Researcher: The target is a UPF0033 domain-containing protein from unclassified Desulfobacteraceae: MLQKNIHHLDIRGAIAPITFLQVNRAFREMKHGEILEIQGDDADTRQDIFQVMNMFHYQIVGIEDRKTFFRICLKKR

The starting binder is a nanobody: EVQLVESGGGVVQPGGSLRLSCVASRITVSNNVMAWYRQTPGNQRDWLATINPKDITNYADSVKGRFTVSRDNAKNTVYLQMNSLRPEDTALYYCRDENGGYWGQGTLVTVSS

Computed backbone of the complex, before any changes:
């Protein structure tokens, strides 16, 4: 059975520093090769994702920016 | 204030190549996730490529194998090498500092026979 997990983190309506902690915790708990899909709606929380990710080895699989939301997909290395 | 200035856009025939440059001020490109996006009229800006502080590059499927992002830390500049250009690559191309949320003003690429 394929065990590739895609983790979903919805931070719409959330603000820093809680969003920083949520992303940090979610990514730290992932296994190598797993994907975190982050959905949010605030420019400051979007920027926090990239600051959090400086602490990890990761790949960006995709970035989608829409008028009312963003979605960022990160693969853990 | 942070500034990102794109250049290198122009008119090129299908199959041709262009190299875009993004010169940054007030940030250090090697410390940030730097990205390229493009936009056609009436559409949202589409992500194309990133380069992070550890020199890891990532590409959207639509450009993988044809576009290469790189940087020159001494010149505080990020590049996008575009090869095998197609008419659908015609767009306004933007550099972005993902950590700070800053955009450049864009450089126009037109791929036309």
């Amino acid at each position: 059975m394929l065990q590739k997990n895609i983790h979903h983190l919805d931070i719409r309506g959330a603000i820093a520093p809680i969003t920083f902690l949520q992303v940090n915790r979610a990514f730290r708990e992932m296994k190598h090769g797993e994907i975190l899909e982050i959905q949010g709606d605030d420019a400051d929380t979007r920027q926090d994702i990239f600051q959090v990710m400086n602490m990890f080895h990761y790949q960006i699989v995709g970035i989608e920016d829409r008028k009312t939301f963003f979605r960022i997909c990160l693969k853990k290395r | 204030e942070v500034q990102l200035v794109e250049s290198g856009g122009g008119v090129v025939q299908p199959g041709g190549s262009l190299r875009l440059s993004c010169v940054a001020s007030r940030i250090t490109v090697s410390n940030n996730v730097m990205a390229w996006y493009r936009q056609t009229p009436g559409n949202q800006r589409d992500w194309l490529a990133t380069i992070n502080p550890k020199d890891i590059t990532n590409y959207a499927d639509s450009v993988k194998g044809r576009f290469t992002v790189s940087r020159d830390n001494a010149k505080n500049t990020v590049y996008l090498q575009m090869n095998s250009l197609r008419p659908e690559d015609t767009a306004l191309y933007y550099c972005r500092d993902e950590n700070g949320g800053y955009w450049g003003q864009g450089t126009l690429v037109t791929v036309s026979s």

How does it sit?

Modeller: Every structure and binding verdict here comes from computation, with nothing measured. Numbering runs sequentially along each chain, without an antibody scheme.

The binder straddles a helix and neighbouring strands. On the target's helix, Arg46 pairs with CDR3 Glu98 and hydrogen bonds to framework Tyr37, Phe50 lies against Glu98 and CDR1 Val33, and Gln47 bonds to the backbone of Gly100. On the strands, framework Trp47 covers Ile60 through Ile63, while Thr50 and Asn58 of CDR2 also meet Ile60. The binder's Arg96 forms a salt bridge with target Asp65, close to the like-charged Arg46.

Researcher: What does K54G/E98R do?

Modeller: It brings a large predicted loss, with no reliable pose. Lys54 in CDR2 only grazed the target, but Glu98 paired with its Arg46. Putting a positive charge there is the likelier culprit, though the swaps aren't separated.

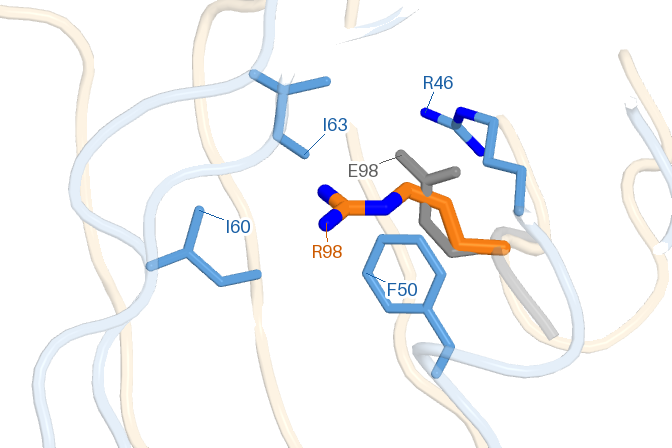
E98R is overlaid on the earlier pose near target Arg46, Phe50, Ile60 and Ile63, with the old side chain gray, the new one orange and target residues blue. Dashes in these pictures mark polar contacts in a single prediction; a bond that most other predictions lack is treated as absent in the text.

Researcher: And R96F, in CDR3?

Modeller: The calculation strongly disfavors it, and finds no dependable pose. Phenylalanine removes the like charge beside target Arg46, but also the salt bridge to Asp65. That bridge seems to be worth more than any repulsion costs.

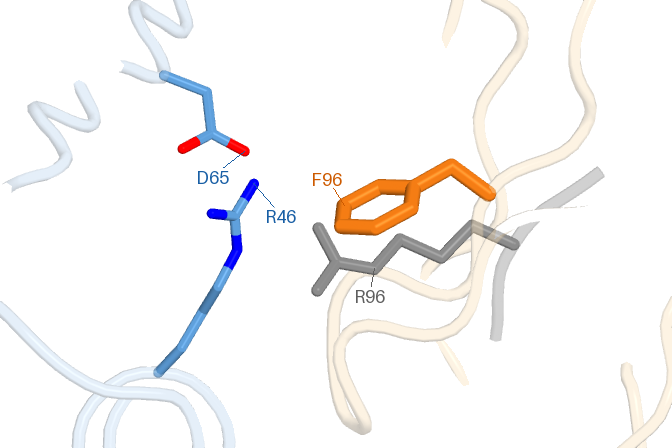
R96F is shown with target Arg46 and Asp65.

Researcher: What about E98N?

Modeller: The modelled interaction gets much weaker, and the pose is again uncertain. Asparagine is neutral and shorter, so it cannot form a salt bridge with target Arg46 and may reach Phe50 less well. Changing this position alone is enough to upset the model.

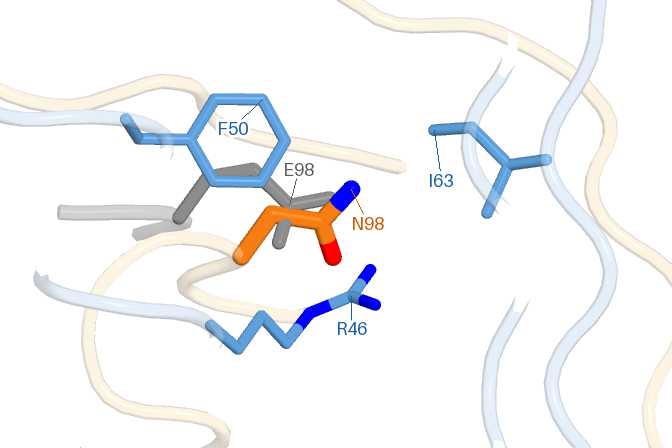
E98N appears with target Arg46, Phe50 and Ile63.

Researcher: How does T28I/I56T fare?

Modeller: It comes out far ahead in the prediction and becomes the current lead. Position 28 in CDR1 has no steady target contact with either residue. In CDR2, Ile56 brushed target Tyr58 and Arg77, and the smaller, polar threonine brushes only Tyr58. These contacts don't explain the gain, and neither swap can be credited alone.

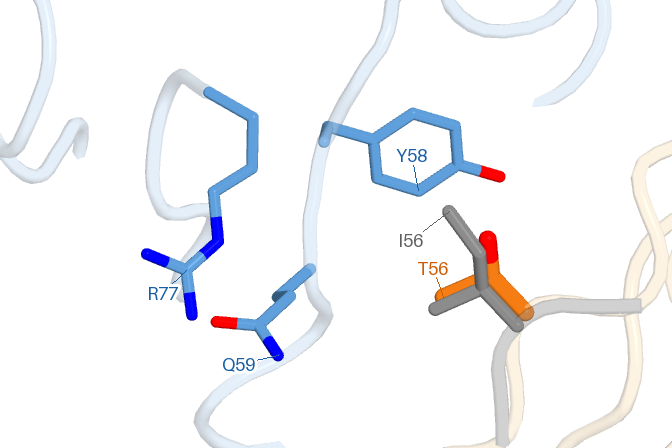
I56T is drawn beside target Tyr58, Gln59 and Arg77.

Researcher: With those carried forward, what about G100R in CDR3?

Modeller: It is predicted to impair binding badly. Glycine's backbone bonded to target Gln47; arginine rests against that residue and forms a salt bridge with Asp44. CDR3 adds backbone hydrogen bonds, but binder Tyr37 loses Arg46, and Trp47 loses Ile60 and Gly62. The loop's new contacts appear to come at the framework's expense.

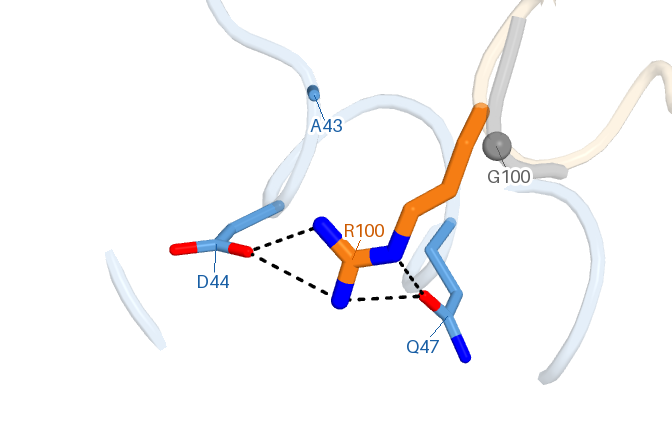
G100R is shown near target Ala43, Asp44 and Gln47, with the old binder laid onto the new pose.

Researcher: And T57L, in CDR2?

Modeller: The prediction is essentially unchanged, so the current lead keeps threonine. Neither residue contacts the target steadily here, which probably leaves the added hydrophobic surface nothing to work with.

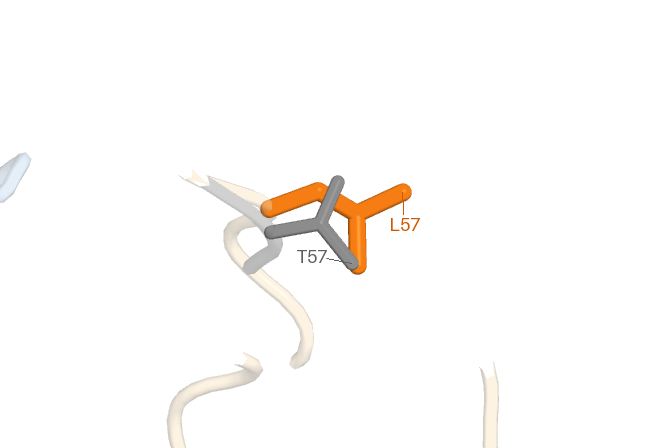
T57L is shown with no target residue close enough to draw.

Researcher: What happens with V33W/T50I?

Modeller: This variant falls far behind in the prediction. Tryptophan extends the binder's contact from target Phe50 to Met53, Asn54 and Ile60, and hydrogen bonds to Asn54. Isoleucine meets Ile60 as threonine did, while binder Lys54 loses a bond to the Phe56 backbone. The extra bulk may fit poorly, but either swap could be responsible.

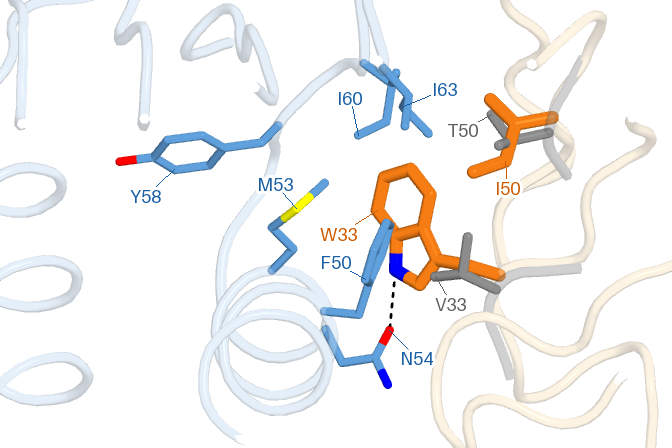
V33W and T50I appear among target Phe50, Met53, Asn54, Tyr58, Ile60 and Ile63.

Researcher: What about G101L, in CDR3?

Modeller: The predicted loss is large, and no convincing pose emerges. Gly101 hardly reached target Gln47, so there was little direct contact to lose. The loop may need glycine's small size or its unusual backbone freedom.

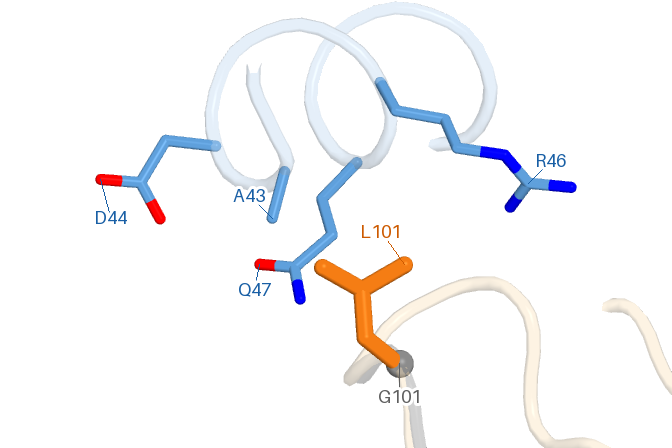
G101L is overlaid on the earlier pose near target Ala43, Asp44, Arg46 and Gln47.

Researcher: And N58G, in CDR2?

Modeller: The modelled interaction gets much stronger, making this the current lead. Asparagine lay against target Gln59 and Ile60 and bonded to the Ile60 backbone; glycine only skims them. Binder Lys54 also loses its backbone bond to Phe56. In exchange, binder Asn52 settles against target Tyr58 and bonds to its backbone, and Thr56 meets Gln59. Removing a side chain seems to let the rest of CDR2 fit the strand better.

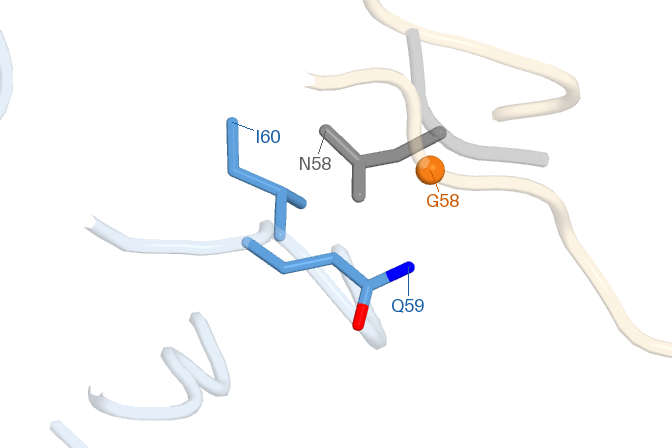
N58G is drawn with target Gln59 and Ile60.

Researcher: From there, what does G58L/G101A do?

Modeller: It is heavily disfavored by the calculation. Where the glycines made only glancing contact, leucine now presses on target Gln59 and Val61, and alanine on Arg46. CDR3 adds contacts on the helix, but binder Tyr37 loses Arg46, and Trp47 loses Ile60 and Val61. One or both new side chains may prop the framework away.

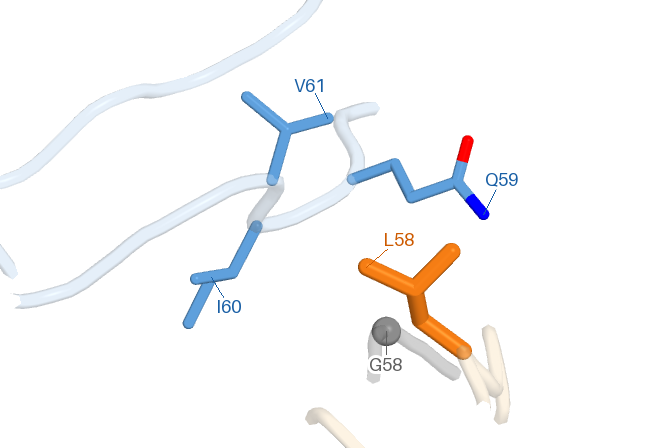
G58L is shown against target Gln59, Ile60 and Val61.

Researcher: How about G100Y?

Modeller: That gives a predicted loss. In the current lead Gly100 only grazes target Gln47, and tyrosine does no more, although binder Lys54 regains its bond to the Phe56 backbone. The contacts offer no clear cause; as with arginine, the loop may simply prefer glycine.

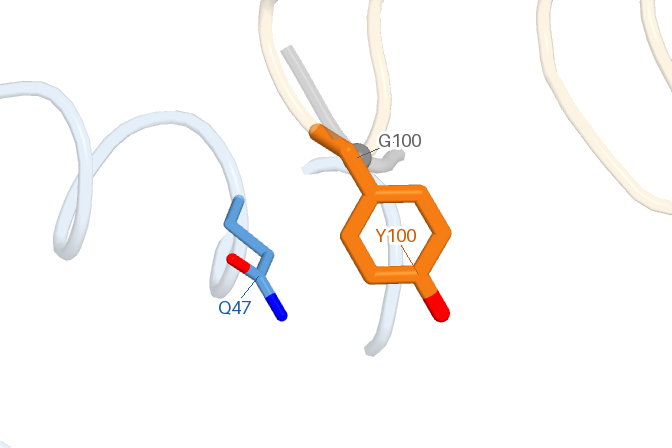
G100Y appears beside target Gln47.

Researcher: And R96Y/E98D?

Modeller: The modelled interaction becomes far weaker. Tyrosine gives up the salt bridge to target Asp65 and scarcely reaches Arg46, while aspartate keeps glutamate's contacts with Arg46 and Phe50. New hydrogen bonds from binder Tyr37 to Asp65 and from Lys54 to the Phe56 backbone don't compensate. The lost bridge is a suspect, but so is the shorter acid.

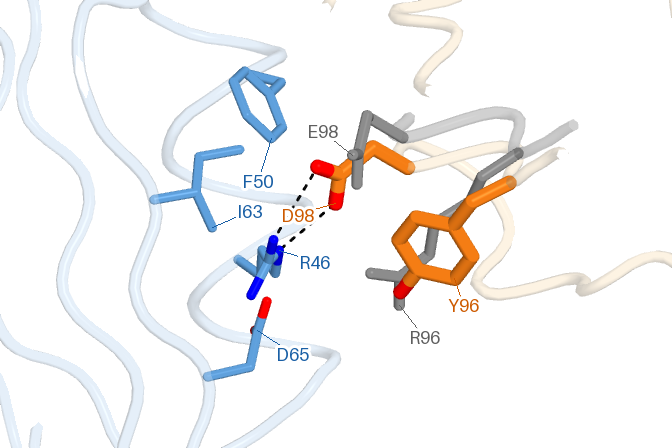
E98D and R96Y are drawn with target Arg46, Phe50, Ile63 and Asp65.

Researcher: What about E98D by itself?

Modeller: It comes out well behind in the prediction, a large drop. Aspartate retains the salt bridge to target Arg46 and the contact with Phe50, and adds a bond from its own backbone to Arg46. The contacts alone don't account for the loss. Being one carbon shorter, it may hold the pairing in a poorer geometry, so charge alone looks insufficient.

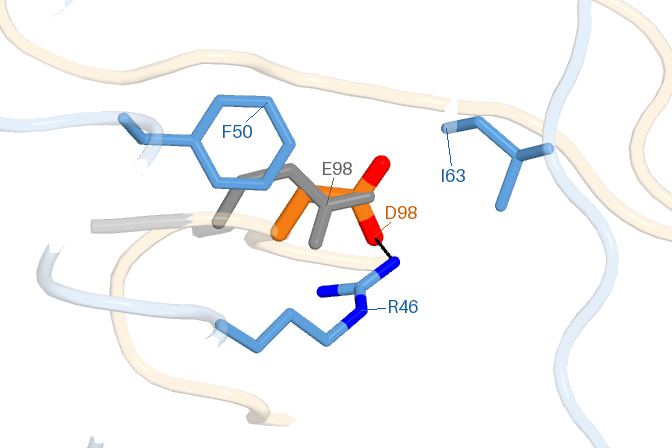
E98D is shown with target Arg46, Phe50 and Ile63.

Researcher: What comes of T50I/R96N?

Modeller: The pair is predicted to impair binding severely. Isoleucine again keeps threonine's contact with target Ile60, and binder Asn99 adds a backbone bond to Gln47. Asparagine at 96 has no steady contact, so the Asp65 bridge is gone. That fits the other swaps at 96, though T50I may contribute.

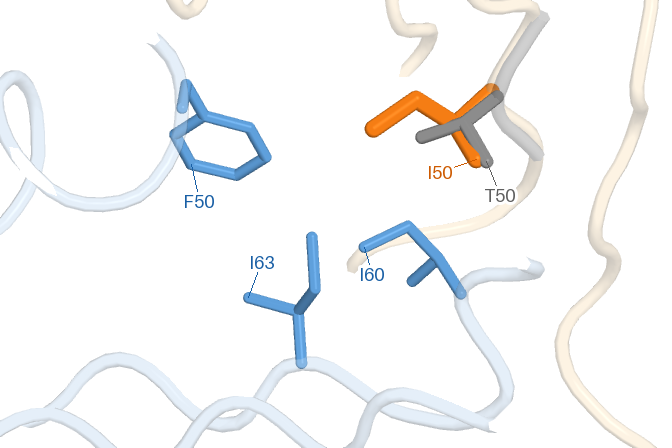
T50I appears near target Phe50, Ile60 and Ile63.

Researcher: And G58D?

Modeller: The calculation disfavors it. Glycine skimmed target Gln59 and Ile60, whereas aspartate hydrogen bonds to His57 and the Tyr58 backbone and forms a salt bridge with Arg77. The pose shifts, and CDR2 picks up contacts with target Asn54, but binder Tyr37 loses Arg46, and Trp47 trades Val61 and Gly62 for Gln59. Attractive local chemistry seems to draw the binder out of a better overall position.

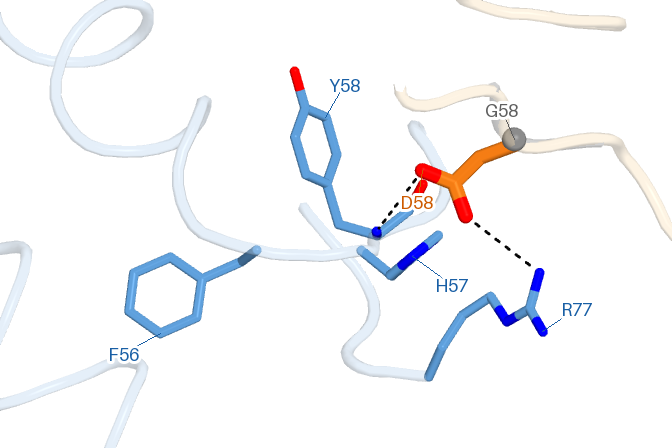
G58D is shown near target Phe56, His57, Tyr58 and Arg77, with the old binder laid onto the new pose.

Researcher: What about R96E/N99M, both in CDR3?

Modeller: They produce a large predicted loss. Methionine packs against target Phe50 and Gln51, which asparagine only brushed. Glutamate might seem a good partner for Arg46, yet it hardly reaches it, and it replaces the Asp65 bridge with a like charge. That is a plausible cause, although methionine's effect isn't isolated.

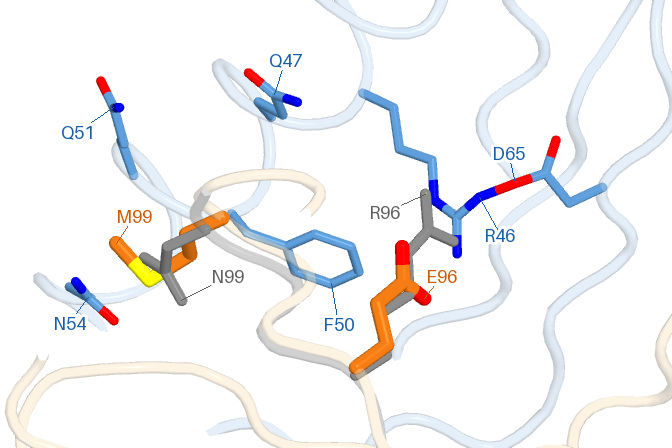
N99M and R96E are drawn with target Arg46, Gln47, Phe50, Gln51, Asn54 and Asp65.

Researcher: How does V33D do, in CDR1?

Modeller: It comes out about level in the prediction, and valine stays. Aspartate keeps the contact with target Phe50 and adds packing and a hydrogen bond with Tyr58. That bond may just offset the cost of partly burying a charge.

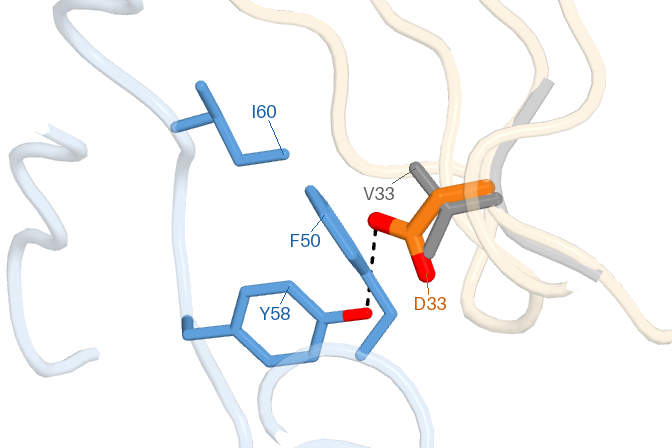
V33D appears with target Phe50, Tyr58 and Ile60.

Researcher: And Y59F/G101V?

Modeller: The modelled interaction gets weaker. Position 59 in CDR2 only grazes target Ile60, with or without its hydroxyl, and position 101 exchanges a faint contact with Gln47 for one with Arg46. The contacts explain little. Losing glycine fits the earlier results at 101, but Y59F could share the blame.

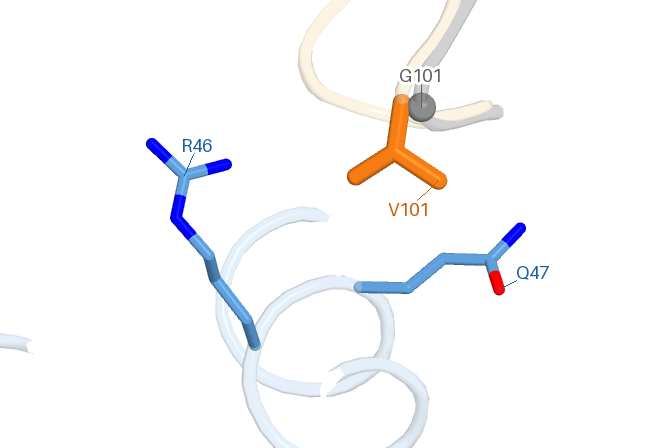
G101V is shown beside target Arg46 and Gln47.

Researcher: Which design is best overall?

Modeller: The one carrying T28I/I56T/N58G, which has a confidently modelled interface and is predicted to bind far better than the start: EVQLVESGGGVVQPGGSLRLSCVASRIIVSNNVMAWYRQTPGNQRDWLATINPKDTTGYADSVKGRFTVSRDNAKNTVYLQMNSLRPEDTALYYCRDENGGYWGQGTLVTVSS

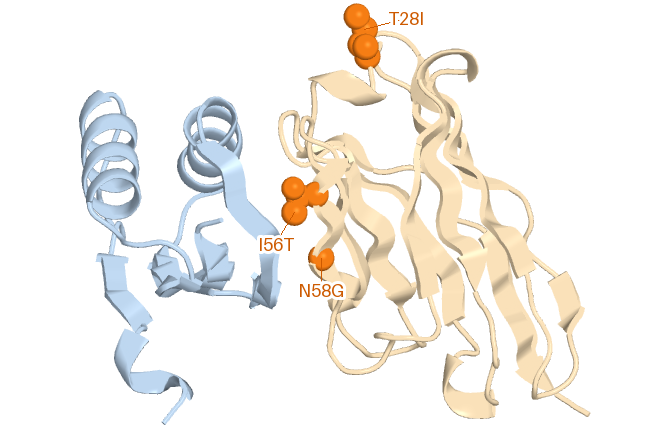
The whole final complex is shown with the target pale blue, the binder pale orange and the side chains that differ from the start as orange spheres.

Researcher: So what does this target want from a binder?

Modeller: The predictions favor keeping two salt bridges: binder Glu98 with target Arg46, and binder Arg96 with target Asp65. Position 98 seems to need both glutamate's charge and its length, and every variant lacking Arg96 falls far behind.

They also favor a framework that stays seated, with Tyr37 bonded to Arg46 and the aromatic Trp47 across Ile60 through Ile63. Modest side chains suffice at binder positions 33 and 50, against target Phe50 and Ile60, and position 33 tolerates aspartate.

In CDR2, the calculation prefers glycine at 58, which seems to let Asn52, Lys54, Thr56 and the backbone of Thr57 lie along target Phe56 through Gln59. Ile28 and Thr56 are supported only as a pair. In CDR3, it prefers glycine at 100 and 101. The changes to avoid are filling those glycine positions, disturbing the charged pairs, and adding contacts that cost the framework its hold.